# Substitutions in a nanobody against a Pseudonocardia transthyretin-like protein

The starting design was a 113-residue nanobody seated against the strands and neighbouring loops of a transthyretin/hydroxyisourate hydrolase domain-containing protein from Pseudonocardia. All structures and binding changes were predicted computationally, and none was confirmed by measurement.

Target sequence: MTLTLRVYDLLHGRPAAEVQARMEYEVDGCWELARVALTDGTGLLTETGPDRHRLPVRIVIDARRYFAAQGVAVTTDEITVDAGTAGPGVSRDVVLQIAPHGYAVWTGHSG

Starting design: DVQLQASGGGSVQAGGSLRLSCVASQNEDGANVVGWYRQVPGSQRERVALIIFDFTKYAGSVEGRFTISRDNAKNSIYLQMNNLKPEDSAVYYCRAFEDYGYWGQGTQVTVSS

Folding the sequences together gives this model.
Amino acid sequence: MTLTLRVYDLLHGRPAAEVQARMEYEVDGCWELARVALTDGTGLLTETGPDRHRLPVRIVIDARRYFAAQGVAVTTDEITVDAGTAGPGVSRDVVLQIAPHGYAVWTGHSG
Amino acid sequence: DVQLQASGGGSVQAGGSLRLSCVASQNEDGANVVGWYRQVPGSQRERVALIIFDFTKYAGSVEGRFTISRDNAKNSIYLQMNNLKPEDSAVYYCRAFEDYGYWGQGTQVTVSS
């Protein structure tokens, strides 16, 4: 599985760098933390998972932490994105646009 | 279709230790998400320990006493069980999370008081 997250800051009109994201897998009916990472200077985060996992995946983005670091008060809390089920050759793209009081998300490549 | 073989069970007195082993028959991505489970007859299977990528998780009843580990070169998963209690008596199973419903053979652990 390859998972790509791109985050754009709508308030400042730029890629959102150093946005904290946690990747979670559902195991035995519970969401389990697998990784914590930050977007790079271009707002990009790429994760490569094992090819044989058939586990549901989600990404939780801490937009509050990002805006608070810039002195911006927000009503947007954590953003949870369903990234589908991991598997052989699976590729998922998540594009996220964030603002202090809202967000827009696009996920996956539907067939 | 990976077969997982659990071994190392046996009888031990309370306070004792055992080390369980699980060997996968093939290389596969189960090494990134693997777990140990236990079951007492008539009860549901309980997760005891889990490795998920770089993280380990334990059931509260075994935390501090049990340690899950793996050796990818040997395609093996281990469960070190210390300070064993009678309530730890169960059949222990290992699992790789690539396929639903497949359970390897279990190994019996019996702890006497």

Numbering runs sequentially along each chain, without an antibody scheme. The binder's framework residues Tyr37 and Arg47 joined Arg95 of CDR3 around target Asp28, with Arg47 also pairing with target Glu32. In CDR2, Leu50, Ile52, Phe53 and Phe55 covered a strand surface formed by target Tyr25, Val27, Glu32, Leu33 and Ala34. Binder Val33 and Phe97 lay against target Leu55, while binder Glu98 and Tyr100 met the target loop at Arg52 and Arg54.

## Round 1: Phe53Tyr and Arg95Phe

In predicted binding, the Phe53Tyr and Arg95Phe variant was severely impaired, so the starting sequence remained the working design. The variant could not be placed reliably. Binder Phe53 had rested on target Tyr25, Ala34 and Pro50, and binder Arg95 had formed a salt bridge with target Asp28. Phenylalanine cannot replace that charge pair, a plausible cause, though the hydroxyl added in CDR2 may also have mattered.

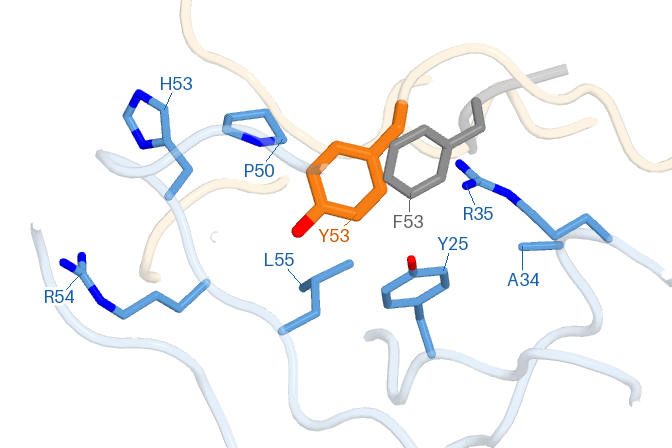
Phe53Tyr near target Tyr25, Ala34 and Pro50, with the old side chain gray, the new one orange and target residues blue. These views use one predicted model apiece and draw its polar contacts as dashes; some don't hold up in repeat predictions, and the text doesn't count them.

## Round 2: Asp29Trp, Leu50Phe, Ile52Tyr and Tyr100Asp

With Asp29Trp, Leu50Phe, Ile52Tyr and Tyr100Asp swapped in, the nanobody ended up a far weaker predicted binder and was dropped. No dependable pose emerged. Binder Leu50 and Ile52 had fitted against the strands around target Glu32, where aromatic rings may have been too bulky. Binder Tyr100 had hydrogen-bonded to the backbone of target Arg54, whereas Asp29 in CDR1 had only grazed target Arg52.

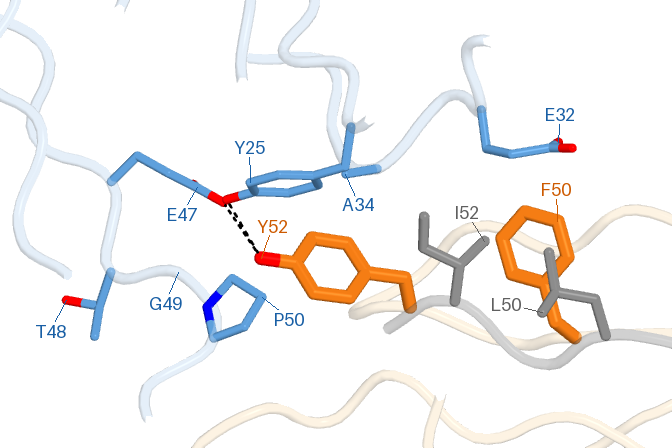
Ile52Tyr and Leu50Phe beside target Tyr25, Glu32 and Ala34.

## Round 3: Phe97Lys and Glu98Asp

As a variant of the working design, Phe97Lys with Glu98Asp was a weaker modelled binder and was not kept. In CDR3, Lys97 preserved the ring's contacts with target Val27 and Leu55, adding a salt bridge to target Asp28 and a backbone hydrogen bond to target His53. The shorter binder Asp98 largely lost contact with target Arg52. The polar gains apparently did not repay the loss of an aromatic face or of glutamate's reach.

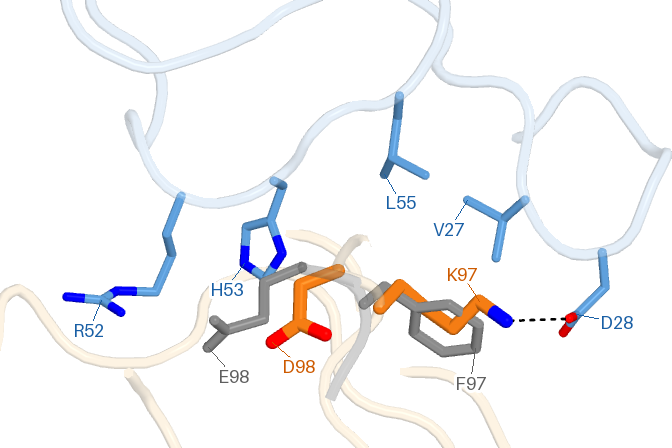
Phe97Lys and Glu98Asp with target Val27, Asp28, Arg52 and Leu55.

## Round 4: Ala31Phe and Ile52Val

Ala31Phe and Ile52Val on the binder sent predicted binding up, and both entered the working design. In CDR1, Phe31 brushed target Arg52, where alanine had made no lasting contact. Binder Val52 kept target Ala34 but gave up isoleucine's contacts with target Tyr25 and Glu32. Elsewhere, binder Glu98 gained target His53 and binder Phe53 left target Pro50. These mixed changes did not clearly explain the gain.

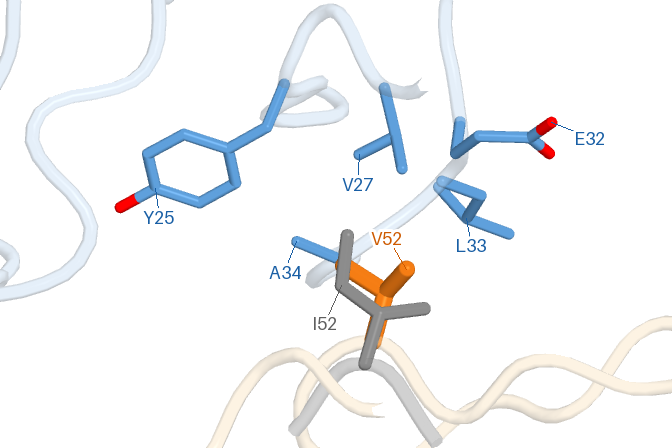
Ile52Val facing target Tyr25, Glu32 and Ala34.

## Round 5: Gly30Asp, Phe53Lys, Asp54Glu and Glu98Gly

The computed outcome of Gly30Asp, Phe53Lys, Asp54Glu and Glu98Gly for target engagement was an improvement, and all were carried forward. Binder Gly30 had hydrogen-bonded to target Arg52; aspartate lay against that residue and bonded to its backbone and that of target His53. Binder Lys53 stayed on target Tyr25 and Ala34, trading the ring's other contacts for a salt bridge to target Glu47. Binder Glu54 made no stable contact, and Gly98 shed most of glutamate's loop packing. The new polar links may have outweighed that loss.

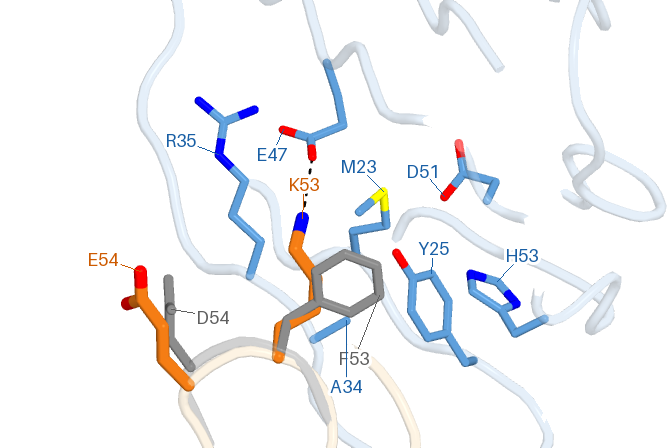
Phe53Lys and Asp54Glu near target Tyr25, Ala34, Arg35 and Glu47.

## Round 6: Asp30Tyr and Phe55Arg

For the Asp30Tyr and Phe55Arg variant, binding was expected to be weaker than that of the working design, which stood. Binder Tyr30 leaned on target Pro50 without aspartate's hydrogen bonds to the loop backbone. Binder Arg55 still touched target Leu33 and Ala34, but brought a charge to a nonpolar patch. Either change could have been costly.

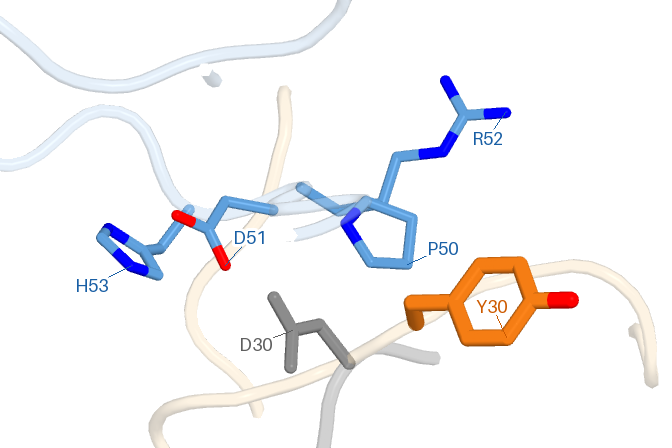
Asp30Tyr beside target Pro50, Arg52 and His53.

## Round 7: Asp30Val, Leu50Ile, Arg95Ile and Asp99Ser

The Asp30Val, Leu50Ile, Arg95Ile and Asp99Ser variant was greatly impaired in modelled binding and was set aside. It had no trustworthy pose. The substitutions removed the charges pairing binder Arg95 with target Asp28 and binder Asp99 with target Arg54, along with the hydrogen-bonding side chain of binder Asp30. Those losses probably counted for more than reshaping binder Leu50 against target Val27 and Glu32.

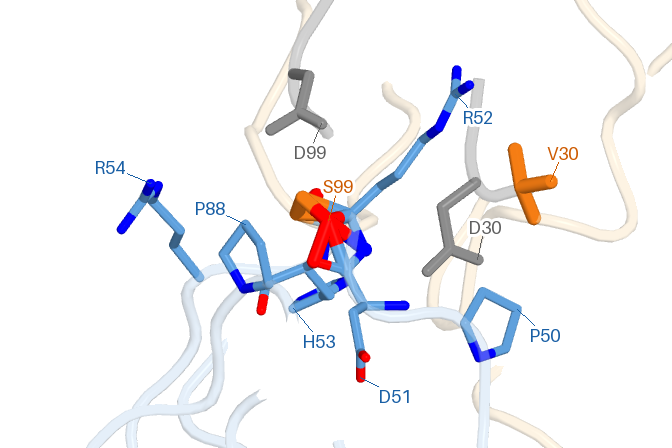
Asp30Val and Asp99Ser with target Arg52, His53 and Arg54.

## Round 8: Leu50Lys, Phe55Leu, Lys57Ser and Phe97Tyr

Swapping in Leu50Lys, Phe55Leu, Lys57Ser and Phe97Tyr left a much weaker predicted binder, which was discarded. Its placement was uncertain. Binder Leu50 and Phe97 had both touched target Val27, a nonpolar neighbour unlikely to welcome a charge or hydroxyl. Serine could not replace binder Lys57's salt bridge to target Glu32, and binder Leu55 offered less surface for target Leu33 and Ala34.

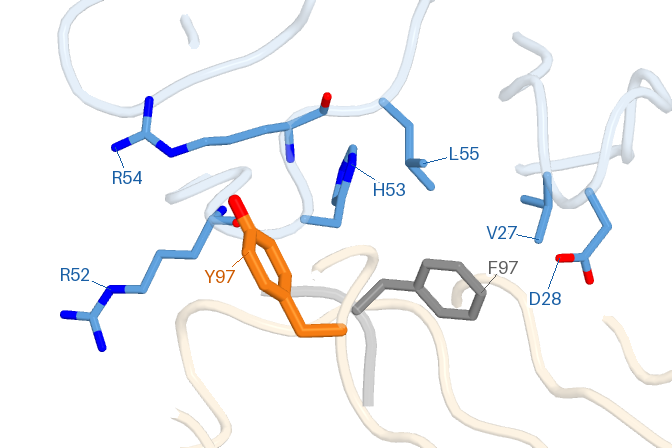
Phe97Tyr, laid onto the earlier design's pose, near target Val27, Asp28 and His53.

## Round 9: Val52Thr and Phe55Asn

Relative to the working design, Val52Thr with Phe55Asn was computed to be a far weaker binder and was not adopted. Binder Thr52 exchanged packing on target Tyr25 and Ala34 for a hydrogen bond to the backbone of target Leu33. Binder Asn55 kept that leucine but lost target Ala34. Binder Lys53 came near the like charge of target Arg35, and binder Asp30 released the loop. Making CDR2 more polar seemed to unsettle the wider interface.

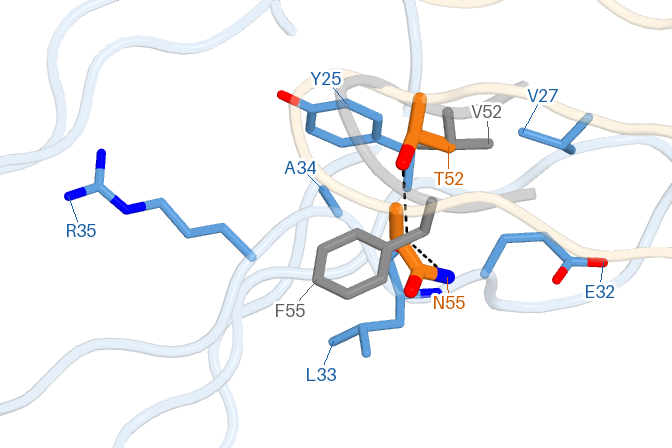
Val52Thr and Phe55Asn against target Tyr25, Leu33 and Ala34.

## Round 10: Glu28Asn and Lys57His

Glu28Asn and Lys57His sent predicted binding sharply down, and neither was retained. The variant found no convincing position. Binder Glu28 had only skimmed target Arg52, whereas binder Lys57 had packed and formed a salt bridge with target Glu32. Histidine is shorter and mostly neutral, making that lost pairing the likelier cause.

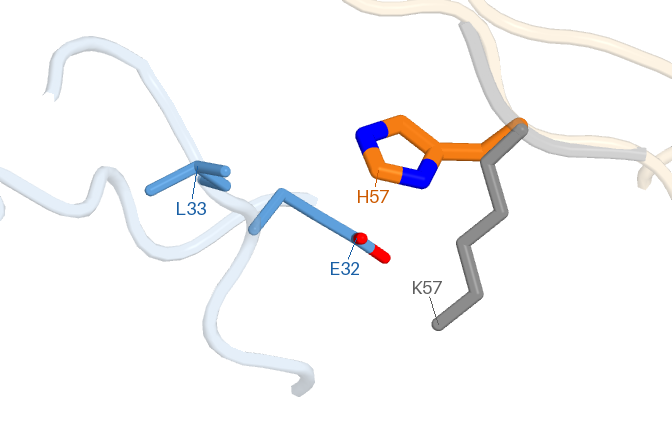
Lys57His, superposed on the earlier design's pose, beside target Glu32 and Leu33.

## Round 11: Val33Asn and Asp99Trp

The modelled outcome of Val33Asn and Asp99Trp was a large loss of engagement, leaving the working design unchanged. No reliable complex formed. Val33 in CDR1 had nestled among target Tyr25, Val27, His53 and Leu55, probably a poor setting for a polar amide. In CDR3, tryptophan replaced the salt bridge partner of target Arg54 with uncharged bulk.

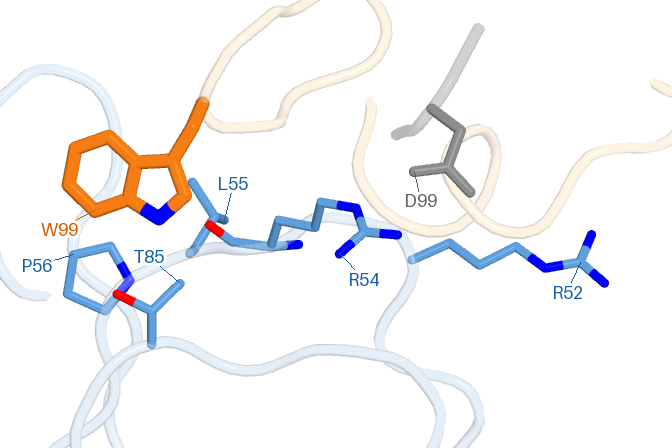
Asp99Trp, placed on the earlier design's pose, near target Arg52 and Arg54.

## Round 12: Glu28Tyr, Asp30Gln, Val52Met and Lys57His

For Glu28Tyr, Asp30Gln, Val52Met and Lys57His together, expected binding was far weaker, and the variant was dropped. Its pose was unresolved. Histidine again displaced a charged partner of target Glu32. Longer side chains may also have disturbed binder Asp30's fit to the loop and binder Val52's to target Tyr25 and Ala34. Binder Glu28 had been peripheral.

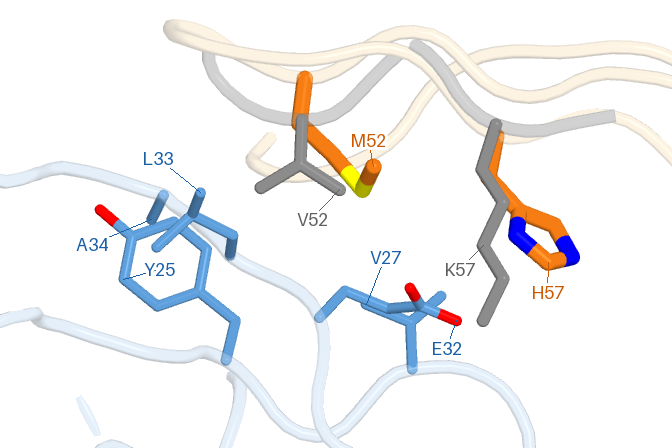
Val52Met and Lys57His, laid onto the earlier design's pose, with target Tyr25, Glu32 and Ala34.

## Round 13: Lys53Val and Gly101Asp

In predicted binding, the Lys53Val and Gly101Asp variant was improved, and it became the working design. Binder Val53 lost the salt bridge to target Glu47 but kept target Tyr25 and Ala34 and added target Arg35, which binder Glu54 now touched too. A neutral side chain may suit that arginine better than lysine did. In CDR1, Asn32 gained hydrogen bonds to target Asp51 and His53 as binder Asp30 lost its own. Binder Asp101 made no lasting contact, though an indirect contribution remained possible.

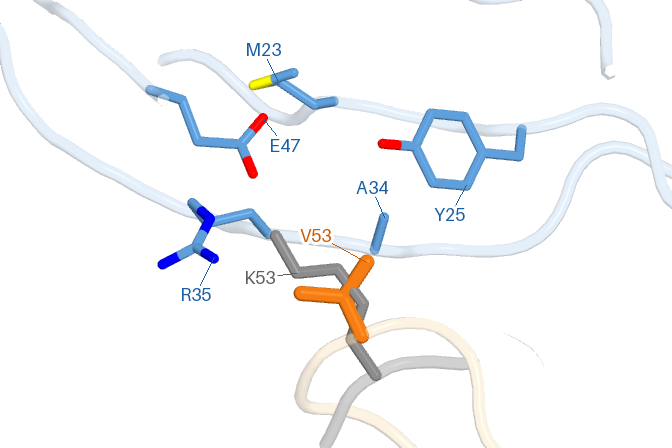
Lys53Val among target Tyr25, Ala34, Arg35 and Glu47.

## Round 14: Phe55His and Gly98Glu

With Phe55His and Gly98Glu swapped in, the nanobody ended up a far weaker modelled binder and was not kept. Binder Glu98 gained a salt bridge to target Arg52, but binder Asp30 lost that arginine and binder Asn32 lost target His53. Binder His55 held target Leu33 and Ala34 but not Arg35. Competition for the loop, a more polar ring, or both could account for the result.

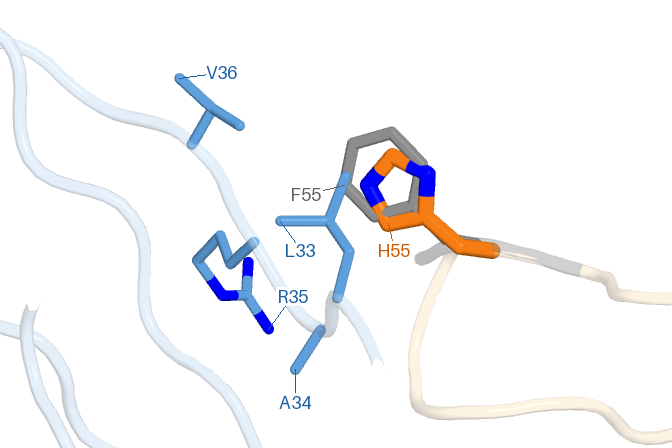
Phe55His beside target Leu33, Ala34 and Arg35.

## Round 15: Phe55Asn and Lys57Thr

As a variant of the working design, Phe55Asn with Lys57Thr was a weaker predicted binder and was set aside. Binder Asn55 touched target Leu33 and bonded to its backbone, but no longer covered target Ala34 and Arg35. Binder Thr57 scarcely reached target Glu32. The hydrogen bond apparently could not offset the lost packing and salt bridge.

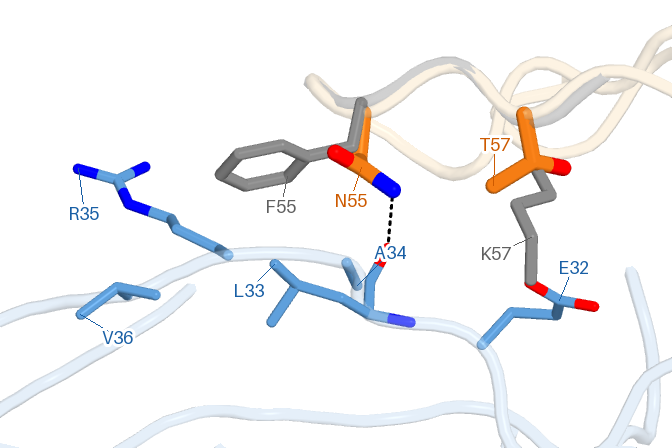
Phe55Asn and Lys57Thr with target Glu32, Leu33 and Ala34.

## Round 16: Asn32Asp, Val52Phe, Phe97Leu and Gly98Asp

Asn32Asp, Val52Phe, Phe97Leu and Gly98Asp took computed binding steeply down, and none was carried forward. The variant could not be seated with confidence. Binder Asn32 had bonded to target Asp51, which could repel an aspartate. Binder Phe52 may have crowded the strands, while binder Leu97 offered less surface to target Val27 and Leu55. Binder Gly98 had only brushed the loop.

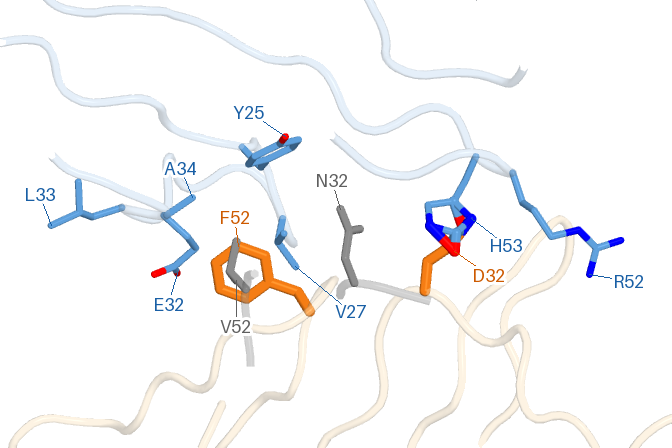
Val52Phe and Asn32Asp near target Tyr25, Glu32, Ala34 and His53.

## Round 17: Asp30Trp and Val52Met

The predicted outcome of Asp30Trp and Val52Met was a large loss of engagement, and the working design stood. Binder Trp30 made only glancing contact with target Pro50 and Arg52, losing aspartate's packing on the latter. Binder Met52 extended to target Val27, but binder Leu50 lost that residue and binder Asn32 lost target His53. The larger side chains seemed to displace their neighbours.

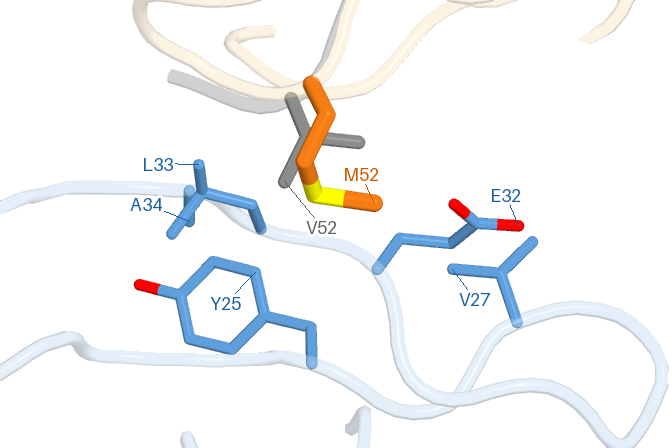
Val52Met against target Tyr25, Val27, Glu32 and Ala34.

## What this target wants from a binder

The best design came from round 13 and was predicted to bind far better than the start. It carried Gly30Asp, Ala31Phe, Ile52Val, Phe53Val, Asp54Glu, Glu98Gly and Gly101Asp.

Final design: DVQLQASGGGSVQAGGSLRLSCVASQNEDDFNVVGWYRQVPGSQRERVALIVVEFTKYAGSVEGRFTISRDNAKNSIYLQMNNLKPEDSAVYYCRAFGDYDYWGQGTQVTVSS

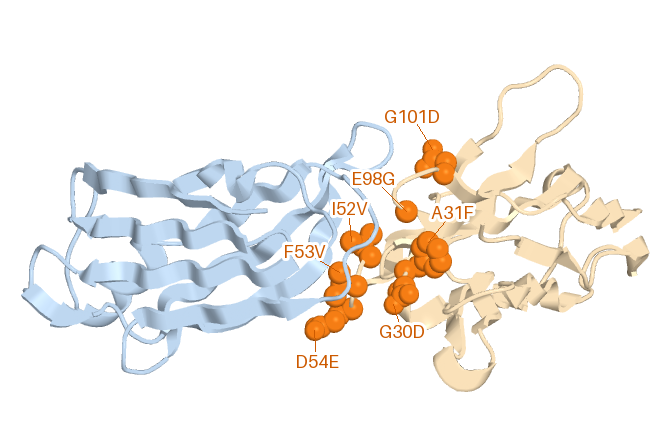
The final complex, with the target pale blue, the binder pale orange and side chains that differ from the start as orange spheres.

Substitutions always came in groups, so preferences at single positions are inferences. The predictions favor positive and hydrogen-bonding partners for target Asp28 and Glu32, supplied by binder Tyr37, Arg47, Lys57 and Arg95. Over the strands and target Leu55, they favor nonpolar binder side chains: compact valines at 33, 52 and 53, leucine at 50, and phenylalanines at 55 and 97. Around the edge they favor polar partners, with binder Asn32 bonding to target Asp51 and His53, binder Asp30 and Asp99 beside target Arg52, and binder Glu54 paired with target Arg35.

The predictions argue against removing the binder's charge at 57, 95 or 99, adding bulk at 30 or 52, and placing polar residues at 33, 50, 52, 55 or 97. Several variants gained a hydrogen bond or salt bridge yet fell in predicted binding, so a new polar contact appears worthwhile only when the nonpolar packing around it survives.